# An antibody against the N-terminus and final strand of PqqD

A lysine stands out near the N-terminus of coenzyme PQQ synthesis protein D (PqqD) from Bacteroidia, its long side chain ending in a positive charge. The site addressed by this antibody Fv combines that N-terminal loop with the target's final strand and a nearby helix. All structures and binding outcomes here are predictions, with no experimental measurements behind them.

Target sequence: MYKTDAIFQVKNNNFVTRKVGDEMVIVPLVNSVADMTRVLTLNETGTAIMEALDGQTSLKEVTTKLLDQFDVETTVLQHDLQNFIAEALDKQIIEQIA

Starting Fv: VH: QVQLKQSGPGLVQPSQSLSITCTVSGFSLTKYEVHWVRQSPGKGLEWLGVILLGGPTNYNTPFTSRLSINKDNSKSQVFFKMNSLQSNDTAIYYCAREDYSQEDGLDYWGQGTLVTVSA VL: DILLTQSPVILSVSPGERVSFSCRASQSIEDALHWYQQRTNGSPRLLIKYANKLEDGIPSRFSGSGSGTDFTLSINSVESEDIADYYCQQGFTTKDTFGAGTKLELK

A model of the two together, with the target as the first chain:
């Protein structure tokens, strides 16, 4: 479980992101070249989480923003956010800066 | 074998600086954060700070002006420095690791470094 | 800051008895509470993570429960090697906070 006041951001050096409608495509870069064999897609919820992790917003604030945006129970959102952050950290898509 | 080894005990004069090196083995500093905690009879266990994977640090508020934590991932070393020690800084100082992706507590601790600040 | 209040200060028990340690947080920390054991001259040892998850290698006689503000560590049958100090720690915020500890001793 991640700390409520932690701040995360996207590791811009390793990925190109493109929003397509309410979804997002993430393409890893290898030596500044897109690796199309490892493309990731985010649904509407994952896209909103990714956009909220802006290097300035705590997880508490992210949770509040996403609860206003999605009509979902707090415990469900918290679980989804935790799983997203764990996977994104493992894939080195995001990093904690505070 | 996961291990955190700390540099040995010190006798420090008032207003001097403390330096402790925590040398780790059995895990990577690219996957585990290292925290510093001290223990004294007067204040028990007191968290001092952490160095995050990318290099940013979070320090406990009373120590921000005199604490510096750095690391060298390639040497598997974390460096703790605290300036302007006084007698109430006498304590056992520990380094301890936490899994960056799970954040599920301090699962391995160093042996501790007893630091005595002379009166 | 989040304050953790441990009670009692000292528990005196006979071998084989069940014992419980209390930790209360000054505000809800959800399940972000960890328990540590520290034997004389030893470093702290993680026992329980996230209120009720037993750390690998810790005997099954240890268990944890609670959420929000009230948390309990239990030993269902105390053994002599369990004589130690026990600390709770919150992991809810980036500033880790520890309780003052409870000493377990034999009668």
């Amino acid at each position: 479980m991640y700390k409520t006041d932690a701040i995360f951001q996207v590791k811009n050096n390793n990925f190109v992101t493109r929003k397509v409608g309410d979804e997002m495509v993430i393409v890893p870069l290898v030596n500044s070249v897109a690796d199309m064999t490892r493309v990731l897609t985010l649904n509407e919820t994952g896209t909103a989480i990714m956009e909220a992790l802006d290097g300035q917003t705590s997880l508490k604030e992210v949770t509040t923003k996403l609860l206003d945006q999605f009509d979902v129970e707090t415990t469900v959102l918290q679980h989804d956010l935790q799983n997203f952050i764990a996977e994104a950290l493992d894939k080195q898509i995001i990093e904690q800066i505070a | 074998q996961v291990q955190l080894k700390q540099s040995g005990p010190g006798l420090v004069q008032p207003s001097q600086s403390l330096s402790i090196t925590c040398t780790v083995s059995g895990f990577s500093l690219t996957k585990y954060e290292v925290h510093w905690v001290r223990q004294s009879p007067g204040k028990g266990l007191e968290w001092l700070g952490v160095i995050l994977l990318g290099g940013p640090t979070n320090y406990n508020t009373p120590f921000t002006s005199r604490l510096s934590i750095n690391k060298d991932n390639s040497k598997s070393q974390v460096f703790f420095k605290m300036n302007s020690l006084q007698s109430n800084d006498t304590a056992i100082y520990y380094c301890a690791r936490e899994d960056y992706s799970q954040e599920d507590g301090l699962d391995y601790w160093g042996q501790g470094t007893l630091v005595t600040v002379s009166a | 800051d989040i304050l953790l209040t441990q009670s009692p200060v000292i528990l005196s028990v006979s071998p084989g008895e069940r014992v419980s340690f209390s930790c209360r947080a000054s505000q809800s920390i959800e399940d972000a509470l960890h328990w540590y054991q520290q034997r004389t001259n030893g470093s702290p040892r993680l026992l329980i993570k996230y209120a009720n998850k037993l750390e690998d290698g810790i005997p099954s006689r240890f268990s944890g429960s609670g959420s929000g503000t009230d948390f309990t560590l239990s030993i269902n049958s105390v053994e002599s090697e369990d004589i130690a100090d026990y600390y709770c720690q919150q992991g809810f915020t980036t500033k880790d906070t520890f309780g003052a500890g409870t000493k377990l001793e034999l009668k």

Numbering runs sequentially along each chain rather than by an antibody scheme. Antibody residues are marked VH or VL, and unmarked residues belong to the target. Each variant was made from and compared with the baseline, the best design up to that point.

## The starting contacts along loop and strand

VH E103Q + VL T93K + VL T94S was predicted to be severely damaging. VH Glu103 had hydrogen-bonded to the Lys3 backbone, the VL Thr93 backbone had bonded to Lys3, and VL Thr94 had bonded to Asp5. The variant could not be placed reliably. Removing an acid and adding a base near Lys3 may have been unfavorable, but the swaps were not separated.

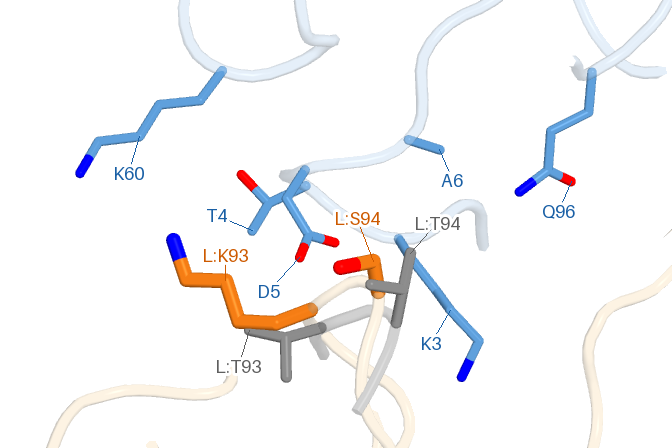
VL T93K and VL T94S overlaid on the baseline pose near Lys3, Thr4 and Asp5, with old side chains gray, new ones orange and target residues blue. The close-ups each come from a single predicted structure, whose polar contacts are dashed; the text counts only contacts that most of the models share.

VH Y100W came out far behind in the prediction. The tyrosine had rested against Leu89 and Gln96 and hydrogen-bonded to the Gln96 backbone. Tryptophan, which gave no dependable model of the complex, lacks that hydroxyl and was probably too bulky here.

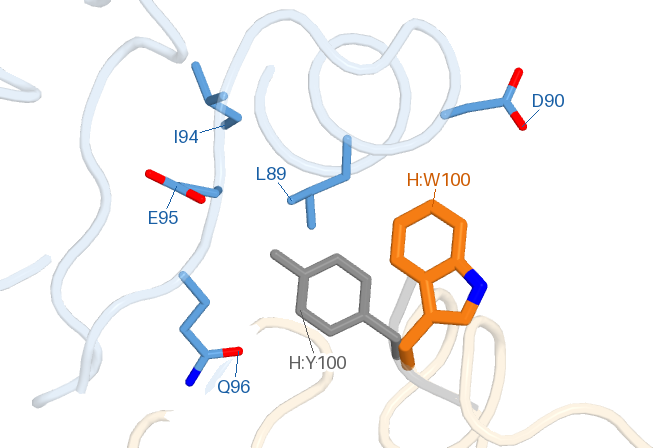
VH Y100W beside Leu89, Glu95 and Gln96.

With VH E33Q + VH L52R, predicted affinity fell sharply. VH Glu33 had only grazed Gln96, whereas VH Leu52 had lain across Gln96, Ile97 and Ala98. The binding mode became uncertain. A charged arginine seems ill suited to this partly nonpolar patch, though either swap could have been responsible.

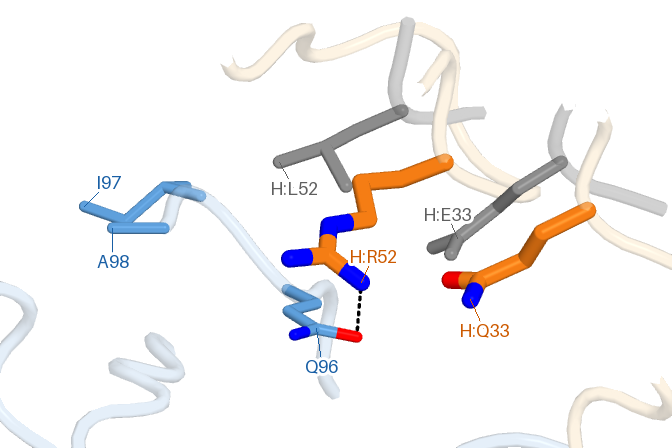
VH E33Q and VH L52R near Gln96, Ile97 and Ala98.

VH Q102L + VL Y50R + VL T93R was predicted to bind much worse. In the baseline, VH Gln102 brushed Met1 and Tyr2, VL Tyr50 lay against Met1 and bonded to its backbone, and VL Thr93 met Lys3. No clear arrangement emerged, perhaps because the arginines brought positive charge toward Lys3 and the N-terminus.

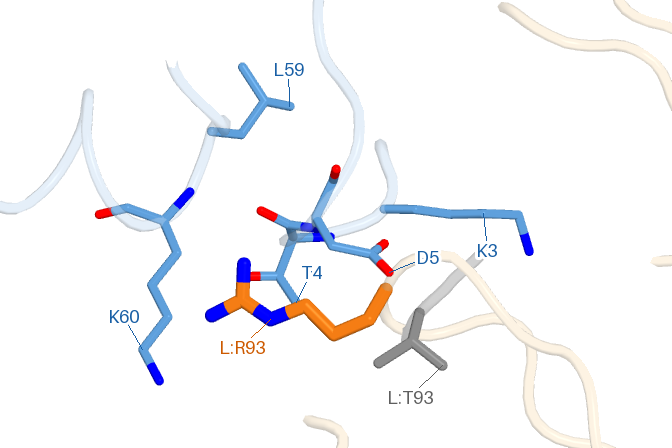
VL T93R overlaid on the baseline pose near Lys3, Thr4 and Asp5.

The prediction for VL G91S + VL T94S was strongly deleterious, and the complex was left poorly defined. VL Gly91 had sat at the edge of Lys3, where there may be little room for a side chain. Serine at VL 94 retained a hydroxyl but lacked the methyl of a threonine that had nestled against Lys3, Asp5 and Ala6.

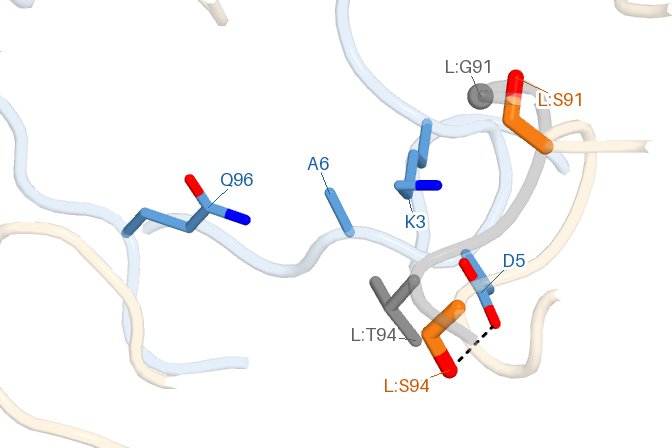
VL G91S and VL T94S near Lys3, Asp5 and Ala6.

VH Y100F + VL E30H also finished far behind in the prediction, without a trustworthy pose. Phenylalanine lacked the hydroxyl through which VH Tyr100 had reached the Gln96 backbone, which may have mattered. VL Glu30 had made only slight contact with Met1, but an effect of its swap could not be excluded.

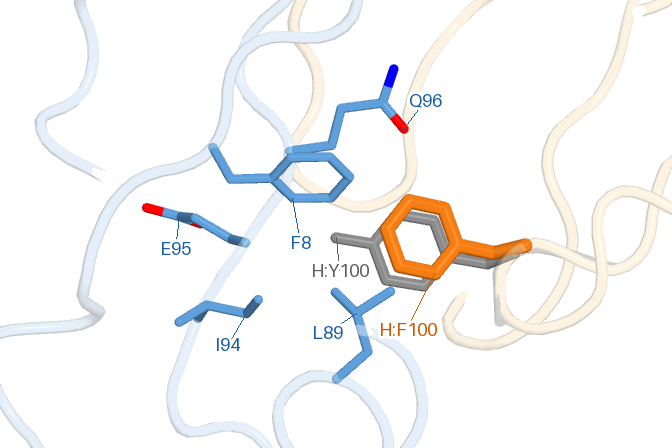
VH Y100F overlaid on the baseline pose near Leu89, Ile94 and Gln96.

VL E30S + VL F92Y was predicted to be highly damaging. VL Phe92 had leaned on Thr4 and paired with it backbone to backbone, while VL Glu30 was peripheral. Tyrosine could in principle do the same, so the old contacts did not explain why no convincing complex formed.

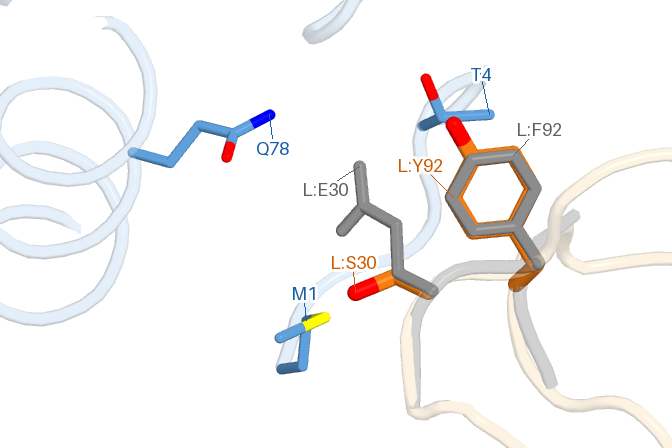
VL E30S and VL F92Y overlaid on the baseline pose near Met1 and Thr4.

## CDR-H3 and its neighboring loops

VH Y100N + VL D96A was predicted to be beneficial and became the baseline. VH Asn100 gave up the tyrosine's packing but still hydrogen-bonded to Gln96. VL Ala96 could not keep the aspartate's salt bridge to Lys3, and VH Glu98 formed one instead. VH Glu103 gained contact with Met1, while VL Thr93 and VL Thr94 loosened their hold. Together the swaps apparently let the target's N-terminus settle toward CDR-H3.

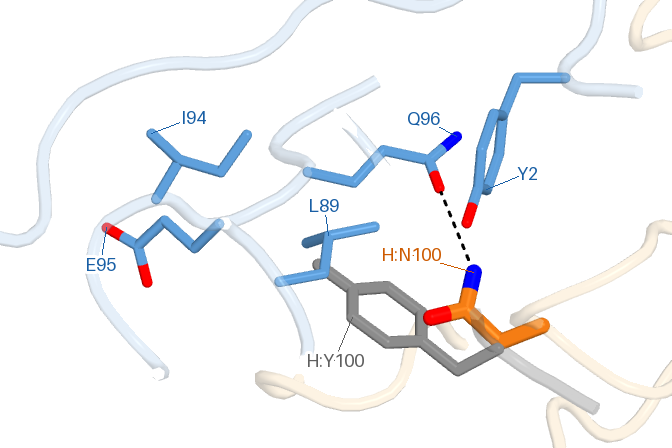
VH Y100N near Tyr2, Leu89 and Gln96.

Predicted affinity rose with VH L52F + VH E103D + VL F92L, and all were carried forward. VH Phe52 covered the same strand residues as leucine, with a broader face. The shorter VH Asp103 let go of Met1 and Tyr2, and VL Leu92 kept the Thr4 contacts while adding a hydrogen bond from its backbone. VH Asn100 now paired with the Met1 backbone and lay against Tyr2, and VH Lys31 gained a salt bridge to Asp90. The benefit could not be assigned to any one swap.

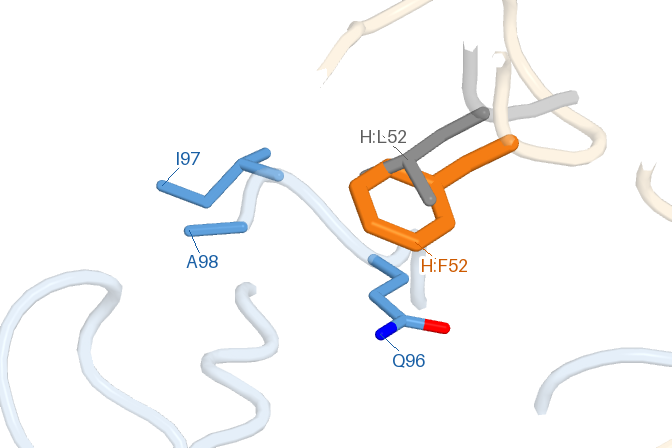
VH L52F against Gln96, Ile97 and Ala98.

VH N100M was predicted to bind worse. Methionine lay against Lys3, abandoning the asparagine's contacts with Met1 and Tyr2. VH Asp104 also lost Met1, and a new salt bridge from VH Asp103 to Lys3 did not compensate. A compact polar residue probably held this loop in a better shape.

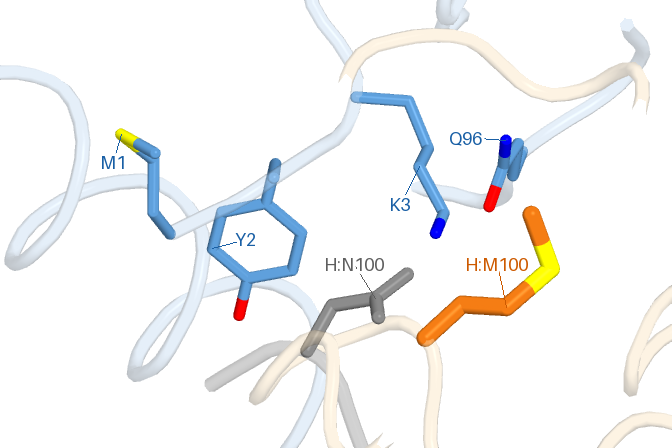
VH N100M among Met1, Tyr2, Lys3 and Gln96.

## The rim of the N-terminal loop

VL T93S came out behind in the prediction. Threonine had packed against Asp5, whereas serine only skimmed Lys3 and Asp5. Because this swap stood alone, it suggested that threonine's methyl group provided useful contact.

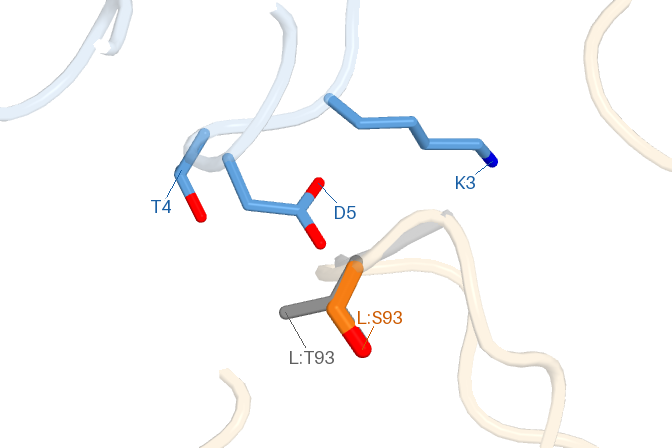
VL T93S beside Lys3, Thr4 and Asp5.

VH K31H + VL L92Y lowered predicted affinity steeply. Histidine, shorter and mostly uncharged, lost the lysine's salt bridge to Asp90. VL Tyr92 preserved the Thr4 contacts, but CDR-H3 rearranged: VH Asn100 returned to Gln96, and both it and VH Asp104 lost their bonds to the Met1 backbone. Either loss could have contributed.

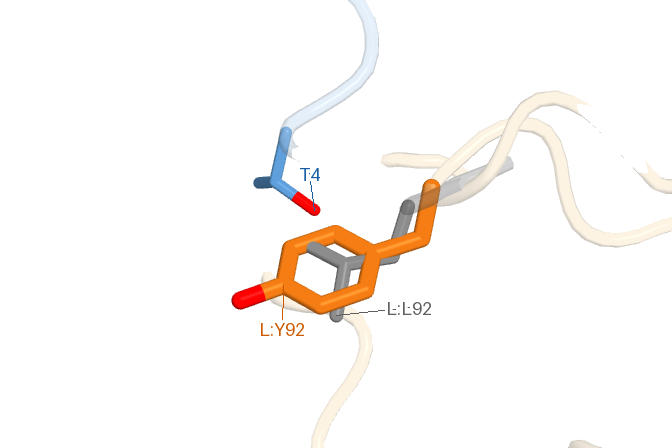
VL L92Y next to Thr4.

VH D104N was predicted to be advantageous and joined the baseline. Aspartate had touched Met1, bonded to its backbone and formed a salt bridge with Lys3. Asparagine kept the hydrogen bond and packed against Lys3 instead. With VH Glu98 already serving that lysine, a further acid may have been unnecessary and costly to bury.

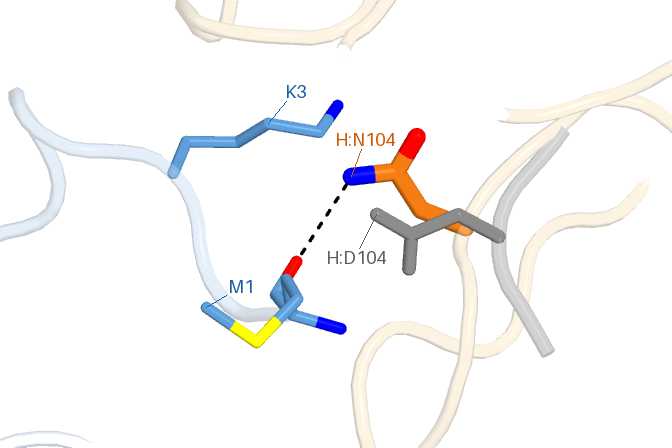
VH D104N beside Met1 and Lys3.

VH D103S + VL L92F was predicted to be strongly deleterious. VH residue 103 hardly engaged the target in either form, while VL Phe92 made less extensive hydrogen bonding to Thr4 than leucine. VH Asn100 and VH Asn104 lost their bonds to the Met1 backbone, although VL Tyr50 gained one. As with the previous aromatic swap at VL 92, CDR-H3 shifted its grip, but neither swap was tested alone.

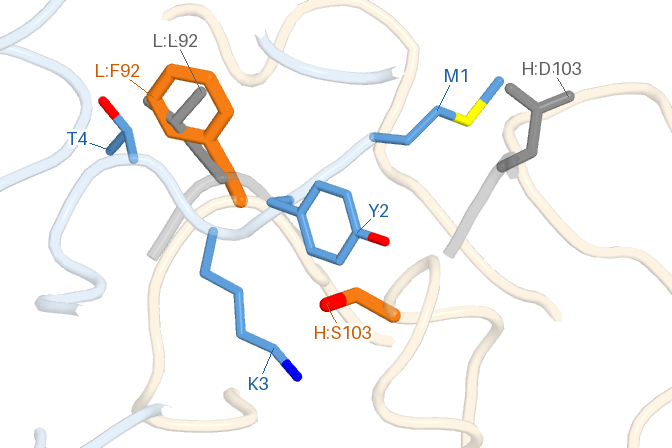
VH D103S and VL L92F near Met1, Tyr2, Lys3 and Thr4.

## Side chains flanking Ile97 and Lys3

VH T57F + VL G91W was predicted to bind far worse. The original small residues had only approached Ile97 and Lys3, respectively. With large rings in their place, no reliable complex was obtained, possibly because of crowding or distorted loops.

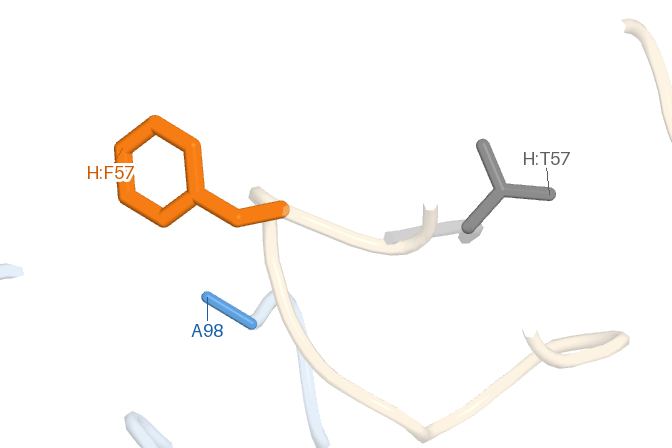
VH T57F overlaid on the baseline pose near Ala98.

For VH N100F + VH N104R + VL T94K, predicted affinity dropped heavily. The swaps replaced both asparagines that held the backbone of the target's N-terminus, along with the threonine bonded to Asp5. The resulting pose was unresolved. Added bulk and positive charge around Lys3 were plausible causes.

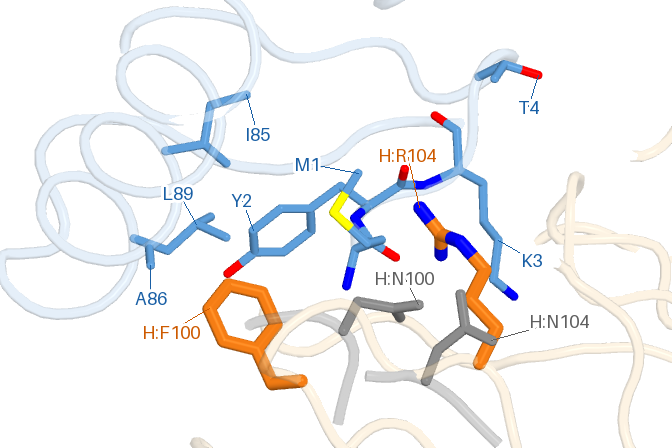
VH N100F and VH N104R overlaid on the baseline pose near Met1, Tyr2, Lys3 and Leu89.

## The interface as a whole

The best design carried VH L52F + VH Y100N + VH E103D + VH D104N + VL F92L + VL D96A. It was predicted to bind far better than the starting Fv, with a confidently modelled interface.

Final Fv: VH: QVQLKQSGPGLVQPSQSLSITCTVSGFSLTKYEVHWVRQSPGKGLEWLGVIFLGGPTNYNTPFTSRLSINKDNSKSQVFFKMNSLQSNDTAIYYCAREDNSQDNGLDYWGQGTLVTVSA VL: DILLTQSPVILSVSPGERVSFSCRASQSIEDALHWYQQRTNGSPRLLIKYANKLEDGIPSRFSGSGSGTDFTLSINSVESEDIADYYCQQGLTTKATFGAGTKLELK

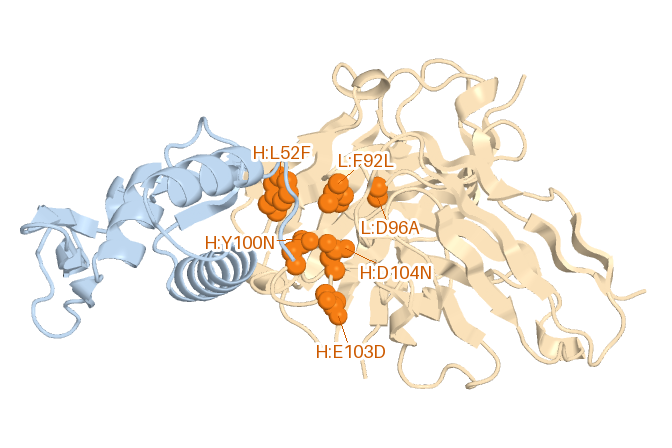
The final complex, with the target pale blue, the binder pale orange and side chains that differ from the start shown as orange spheres.

The predictions favored a close hold on the target's N-terminal backbone. Compact, neutral asparagines suited VH 100 and VH 104, the backbone of VH Gln102 also bonded to Met1, and VL Tyr50 covered that residue. Lys3 had an acidic partner in VH Glu98, and further acids nearby proved dispensable in the models. Along the same loop, the favored design placed leucine at VL 92 against Thr4 and threonines at VL 93 and VL 94 against Asp5.

On the final strand, the predictions favored nonpolar cover from VH Phe52 and VH Pro56 around Ile97, with the long, basic VH Lys31 reaching Asp90 on the helix. They argued against tryptophan or methionine at VH 100 and against trimming VL Thr93 to serine. More tentatively, since these swaps came only in combinations, they disfavored new positive charges around Lys3, arginine at VH 52, aromatic replacements for VL Leu92 and any side chain in place of VL Gly91.